How can a small helical protein cover a surface where aromatic rings, charged side chains and exposed backbone lie side by side, each needing a different kind of partner? The site belongs to the RNase NYN domain of human NEDD4-binding protein 1. Every structure and effect on binding here is computed, not measured.

Target sequence: LKHIVIDGSNVAITHGLKKFFSCRGIAIAVEYFWKLGNRNITVFVPQWRTRRDPNVTEQHFLTQLQELGILSLTPARMVFGERIASHDDRFLLHLADKTGGIIVTNDNFREFVNESVSWREIITKRLLQYTFVGDIFMVPDDPLGRSGPRLEE

Starting minibinder: MKKLLSEEEFEKLLKKDKEENKRKYKDPKEIFKRIEKKYKDSKDAFAFFKATVDILEKAGYSLIAAGNIATAEAQEYAKNQ

The two are predicted to dock like this:
């Protein structure tokens, strides 16, 4: 089975309707791949999301994912005391490049498409888009067989 | 709002994965000391992360385990900057 790299911020914000960071949304996405039999899952979440914050809901799911050994907390990148916004994306792309994995995100990573040939290939062929209907996580595939990434080897 | 995973279901998953993770992850402290020394003045947590993944892979870690471990070490590295 392919390595599943989950863009935790993208999933949590989408489930939280762009109003809050919903950790339950991340847990739902993990469960989807887990029920397909995939245990090769990495979830990237920025470390600062573990701080007490009323905009981060159901944080206990982050603790549970961490105890499963699949949560990876990315550092804030500080440049002259300022945090920069694209820090997590490089972690996602690099690891998926090394493992041949699929990135679960609705982000298009346009700012990285010209950084390398291998990252361009990931951005064009190995992003797995998803949608939420309430608490139902769905991977919308073309029913006639589209060119999206395959979950199996 | 309905919770998708029951607490009992999560506890079963945690027990199973704890045993697997014990076998997958060793404590590579000597590797981290070497990398921390090389990147002492860098302030580039991503570069530190990349170097850590490479060295753990060469030490025999799977790429998924190396990625998870290197991310945690990059977090600690960034705190010390």
């Amino acid at each position: 089975l392919k390595h599943i790299v989950i863009d935790g911020s993208n999933v949590a914000i989408t489930h939280g309707l762009k109003k809050f960071f919903s950790c339950r949304g991340i847990a739902i996405a993990v469960e989807y791949f887990w029920k397909l039999g995939n245990r090769n899952i990495t979830v990237f979440v920025p470390q600062w999301r573990t701080r007490r914050d009323p905009n981060v809901t159901e944080q206990h799911f982050l603790t549970q994912l961490q105890e499963l050994g699949i949560l990876s907390l990315t550092p804030a990148r500080m440049v002259f005391g300022e945090r920069i916004a694209s820090h997590d994306d490089r972690f996602l792309l690099h690891l998926a490049d090394k493992t041949g994995g699929i990135i679960v995100t609705n982000d298009n990573f346009r700012e990285f498409v010209n950084e390398s040939v291998s990252w361009r290939e990931i951005i064009t062929k190995r992003l797995l888009q998803y949608t939420f209907v309430g608490d139902i996580f769905m991977v919308p595939d073309d029913p006639l067989g589209r060119s999206g990434p395959r979950l199996e080897e | 709002m309905k919770k998708l995973l029951s607490e009992e279901e999560f506890e079963k998953l945690l027990k199973k994965d704890k045993e697997e993770n014990k076998r997958k992850y060793k404590d590579p402290k000597e590797i981290f000391k070497r990398i921390e020394k090389k990147y002492k003045d860098s302030k580039d947590a991503f570069a530190f992360f990349k170097a850590t993944v490479d060295i753990l892979e060469k030490a025999g870690y799977s790429l998924i385990a190396a990625g998870n471990i290197a991310t945690a070490e990059a977090q600690e590295y960034a705190k010390n900057q």

Substitutions are made in the binder, and each variant is compared with the baseline, the best design so far.

## Variant 1

Problem: What does D17F/F46T do, adding a ring to helix 1 and removing one from helix 3?

Solution: Predicted binding is weaker. D17 has no steady partner, whereas F46 nestles against target R90, F91, H94 and W119. The variant cannot be placed reliably, plausibly because threonine is too small to cover that largely aromatic patch.

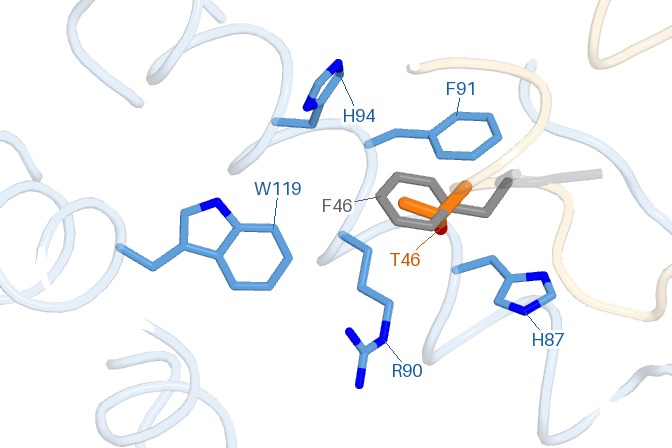
F46T, with the old side chain gray, the new one orange, and target R90, F91, H94 and W119 blue. The close-ups each come from a single predicted structure, whose polar contacts are dashed; the text follows the consensus of the predictions, so the two can differ.

## Variant 2

Problem: How does L5F/F46D, in the N-terminal loop and helix 3, compare?

Solution: It scores below the baseline, with no dependable binding geometry. L5 has no regular contact to lose, so the likelier cause is aspartate, whose charge is costly to bury against target F91 and W119.

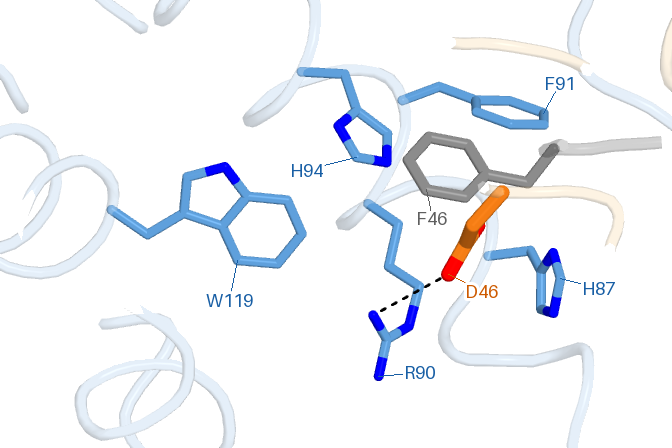
F46D beside target R90, F91, H94 and W119.

## Variant 3

Problem: L4K/G67L adds charge to the loop and bulk to helix 4. What follows?

Solution: The pair is computed to be unfavorable. In the baseline, L4 rests on target E31 and G67 grazes target L95. Leucine may crowd a gap that suits glycine, but the new placement is too uncertain to tell.

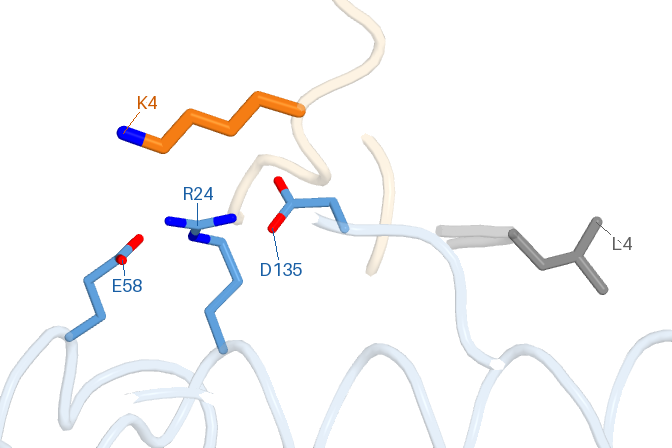
L4K near target R24, E58 and D135, with the old binder overlaid on the new pose.

## Variant 4

Problem: What is the effect of I64P/Q75N, both in helix 4?

Solution: Predicted binding is stronger, and this becomes the baseline. P64 keeps isoleucine's contact with target H3 but gives up target N40. N75 still meets target Q47, and adds packing against target P75 and a hydrogen bond to the backbone of target L73. Binder N68 also gains a bond to the backbone of target L71. Better pairing with this strand may explain the gain, though neither substitution is tested alone.

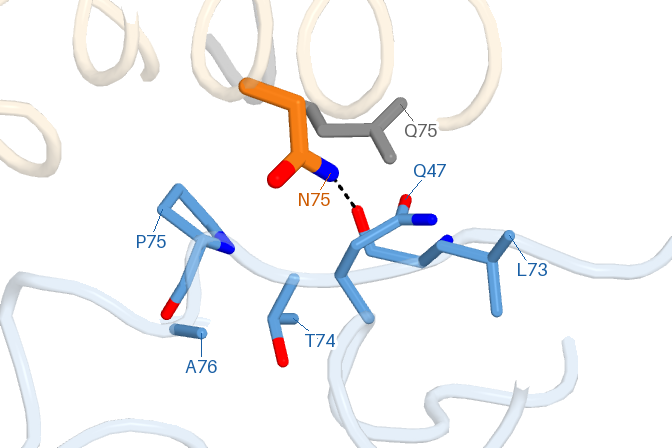
Q75N among target Q47, L73, T74 and P75.

## Variant 5

Problem: How does the design respond to L14H/D17G in helix 1?

Solution: It scores level with the baseline and is not kept. L14 only brushes target E67, while H14 lies against it and hydrogen-bonds to its backbone; position 17 stays unengaged. Binder K2 gains a salt bridge to target D135, but D54 loses its bridge to target K98, so gains and losses may cancel.

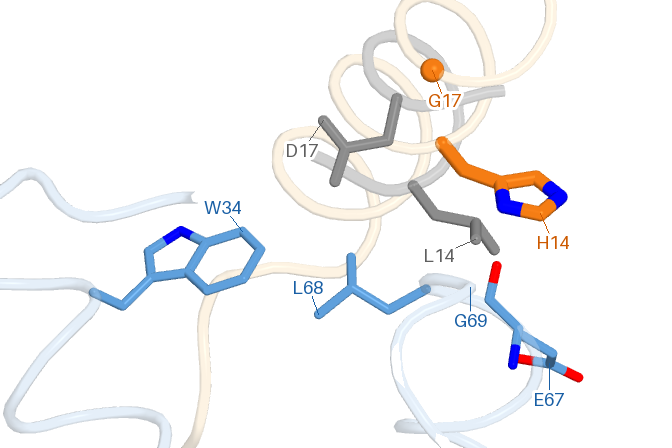
L14H/D17G with target W34, E67, L68 and G69.

## Variant 6

Problem: What happens with P64V/N75E in helix 4?

Solution: Predicted binding is far weaker, and no trustworthy pose emerges. The pair replaces both the proline against target H3 and the amide bonded to target L73. Glutamate's negative charge may be poorly accommodated beside the strand, although valine could also be responsible.

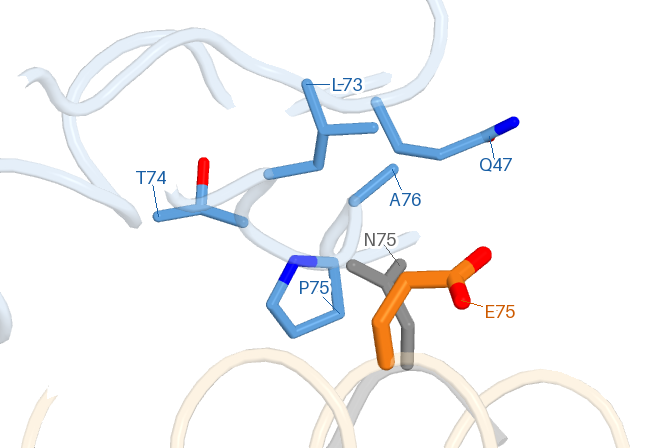
N75E beside target Q47, L73, T74 and P75.

## Variant 7

Problem: Where does F46Y/K50H, on successive turns of helix 3, stand?

Solution: It scores far below the baseline. F46 and K50 both lean on target H94, and with both changed the binder has no clear placement. Tyrosine retains a ring, whereas histidine lacks lysine's reach and is mostly uncharged, but this pair cannot separate their effects.

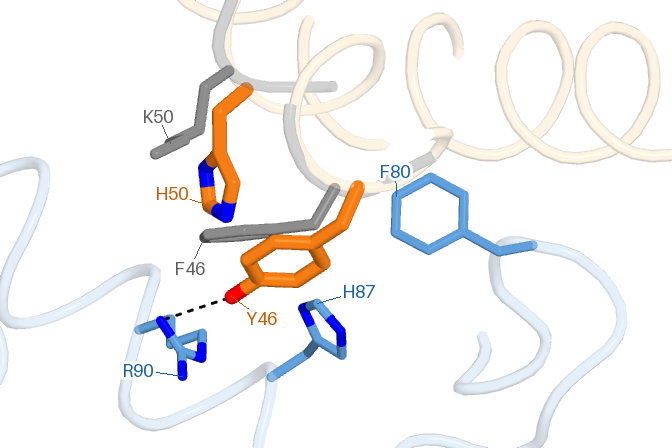
F46Y/K50H near target F80, H87 and R90, with the old binder overlaid on the new pose.

## Variant 8

Problem: K2S/K50N replaces lysines in the loop and helix 3 with short polar residues. What results?

Solution: The change is computed to be strongly unfavorable, leaving the pose unresolved. K2 has no steady partner, while K50 lies against target H94. Together with variant 7, this suggests that lysine's length or charge matters at position 50.

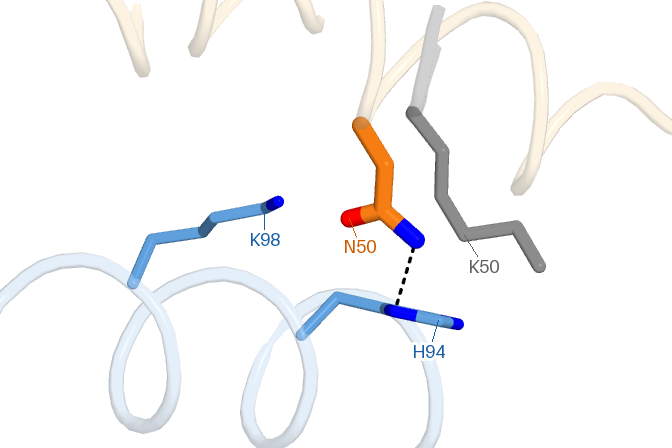
K50N with target H94 and K98.

## Variant 9

Problem: What does L5I/Y39L do in the loop and helix 2?

Solution: Predicted binding is weaker. Neither position holds the target before or after, so direct contacts do not explain it. The binder shifts, bringing A74 onto target P75 and F91 but separating L13 from target W34, A45 from target P75 and D54 from target K98.

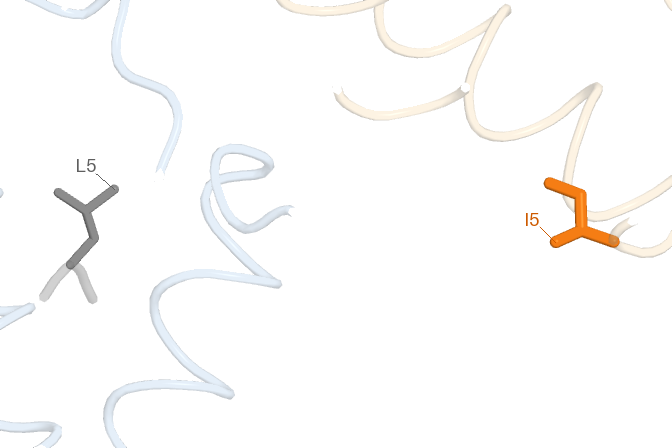
L5I, with the old binder overlaid on the new pose.

## Variant 10

Problem: How does L4K/N75K fare, with new lysines in the loop and helix 4?

Solution: Predicted binding is about unchanged, and the baseline stays. Position 4 leaves target A27 and E31 for the like-charged R24. K75 keeps target Q47 but loses P75 and the L73 backbone bond. In the shifted pose, binder L5 settles on target A27, I28 and E31, perhaps compensating.

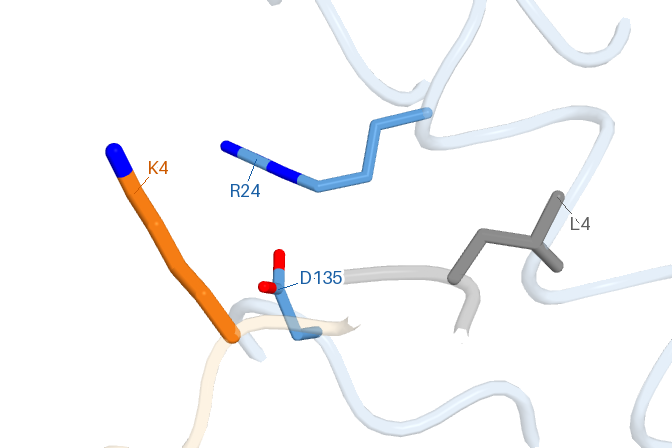
L4K near target R24 and D135, with the old binder overlaid on the new pose.

## Variant 11

Problem: F46I/F49V trades helix 3 rings for branched aliphatic side chains. What is the outcome?

Solution: The variant scores far below the baseline and finds no convincing pose. Both phenylalanines press against target F91 and H94. Hydrophobicity alone seems insufficient: the replacements offer less surface, have no flat faces and are less comfortable in helices.

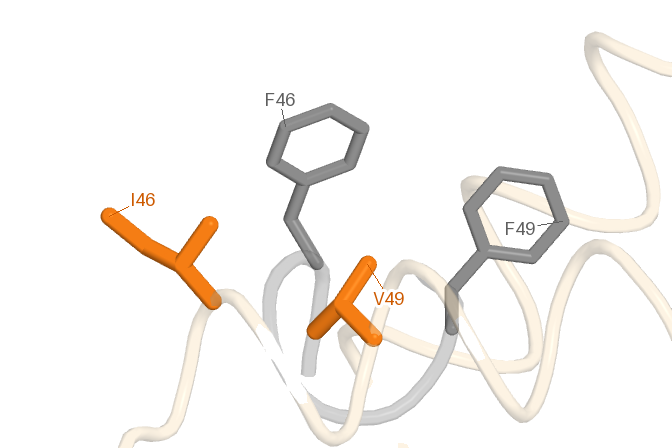
F46I/F49V, with the old binder overlaid on the new pose.

## Variant 12

Problem: What comes of L4M/A45W, in the loop and helix 3?

Solution: Predicted binding is much weaker, with no reliable arrangement of the chains. In the baseline, L4 touches target A27 and E31, and A45 touches target P75. Methionine is close to leucine in size, so crowding by tryptophan is the more plausible cause.

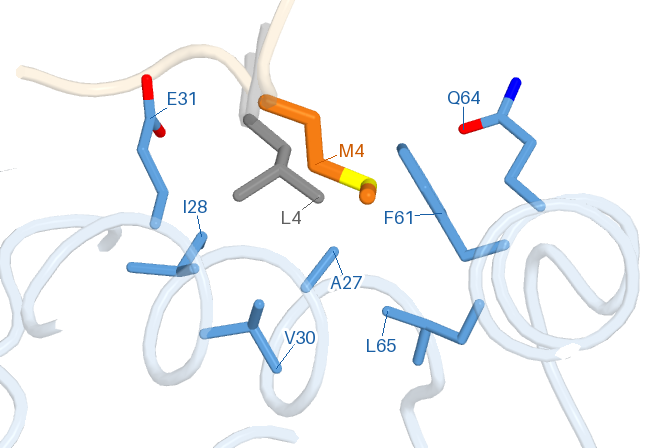
L4M among target A27, I28, E31 and F61.

## Variant 13

Problem: How does L4V/A78D, near the binder's two ends, compare?

Solution: It scores slightly above the baseline and replaces it. V4 lets go of target A27 and E31, while D78 rests on target P75, which alanine only skims. As the pose shifts, A74 meets target F91 and L13 leaves target W34. Closer seating of helix 4 may narrowly outweigh the losses.

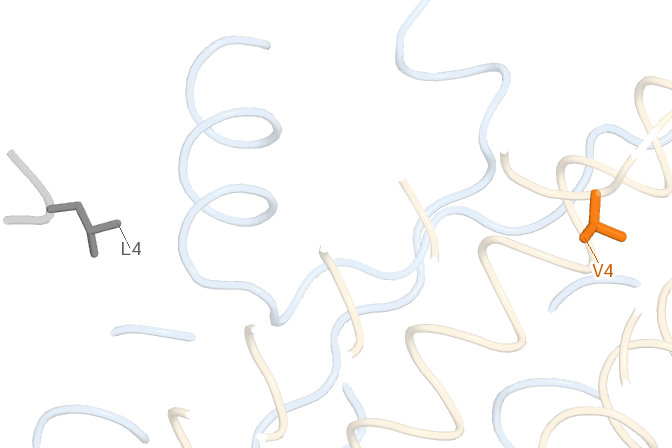
L4V, with the old binder overlaid on the new pose.

## Variant 14

Problem: What does K16N/F46Y/D78Q do across helices 1, 3 and 4?

Solution: The set is computed to be favorable and is carried forward. N16 loses lysine's faint contact with target L68 and G69. Y46 retains target R90, F91, H94 and W119, and Q78 retains target P75. The binder moves, bringing L5 onto target W34 and F10 onto target L68. No single substitution can take the credit, but tyrosine evidently fits here, which points toward K50H as the trouble in variant 7.

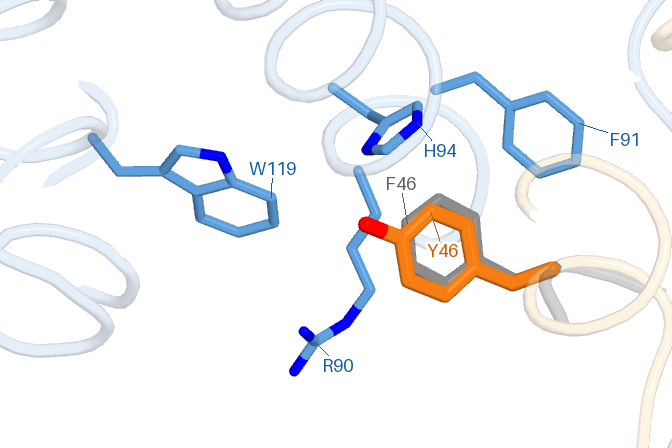
F46Y with target R90, F91, H94 and W119.

## Variant 15

Problem: K15E/A45V reverses a helix 1 charge and enlarges a helix 3 side chain. What follows?

Solution: Predicted binding is slightly stronger, giving a new baseline. Position 15 has no steady contact either way. A45 by now scarcely reaches target P75 and F91, whereas V45 sits against P75, suggesting room for modest bulk. The pose shifts V4 onto target R24 and L5 from target W34 to A27 and I28, while F10 leaves target L68 and N75 loses a hydrogen bond to target Q47.

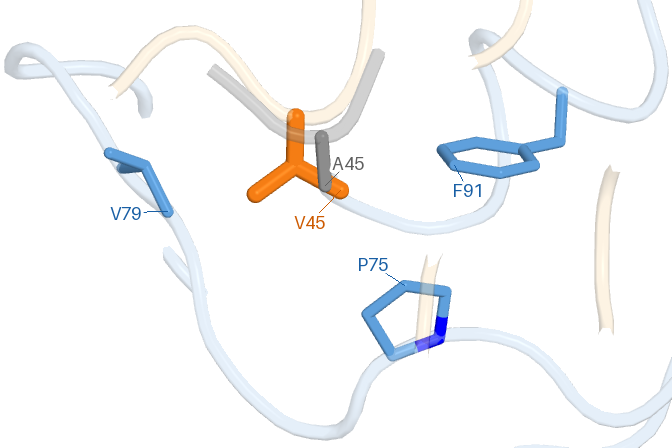
A45V beside target P75, V79 and F91.

## Variant 16

Problem: What is the effect of K3R/N75Q, in the loop and helix 4?

Solution: It is computed to be roughly neutral and is not adopted. K3 hardly meets target D135, whereas R3 bonds to its backbone and forms a salt bridge with target E31. Repulsion may offset this, since R3 nears target K35 and binder E9 nears target E31. Q75 keeps target Q47 and the L73 backbone bond but loses P75.

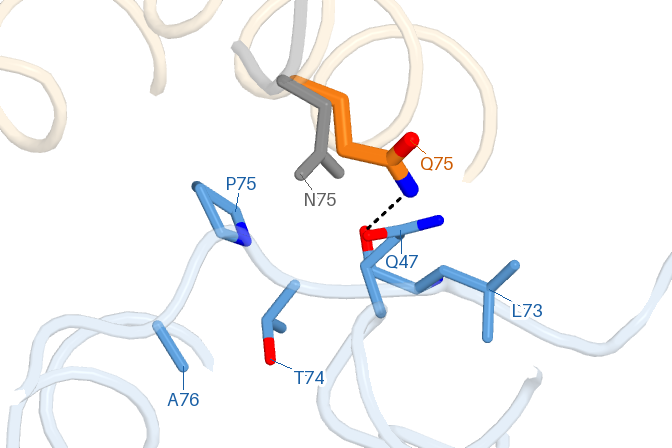
N75Q among target Q47, L73, T74 and P75.

## The resulting design

The best design is variant 15, carrying L4V/K15E/K16N/A45V/F46Y/I64P/Q75N/A78Q. Its predicted binding is far stronger than the starting design's, with moderate confidence in the modelled interface.

Final sequence: MKKVLSEEEFEKLLENDKEENKRKYKDPKEIFKRIEKKYKDSKDVYAFFKATVDILEKAGYSLPAAGNIATAEANEYQKNQ

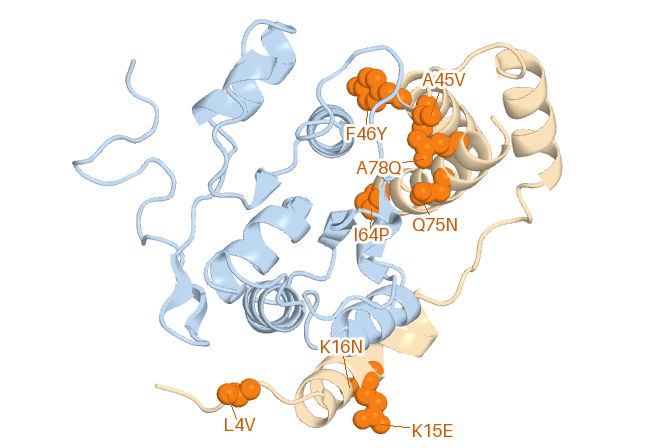
The final complex, with the target pale blue, the binder pale orange and side chains that differ from the start as orange spheres.

The predictions favor aromatic rings at binder positions 46 and 49 against target F91 and H94, with phenylalanine or tyrosine at 46, lysine at 50 and a small hydrophobic residue at 45. Nearby, the acidic D54 and E57 pair with target K98. On helix 4, they favor proline at 64 together with a neutral amide at 75, which joins N68 in bonding to the target's strand backbone. Binder L5, F10, L13 and L14 add hydrophobic cover around target A27, W34 and F61 in the final model, though this region's contacts vary with the pose.

The changes to avoid, judging from substitutions made only in combination, are nonaromatic residues at 46 and 49, shorter side chains at 50, tryptophan at 45, leucine at 67, and valine at 64 paired with glutamate at 75.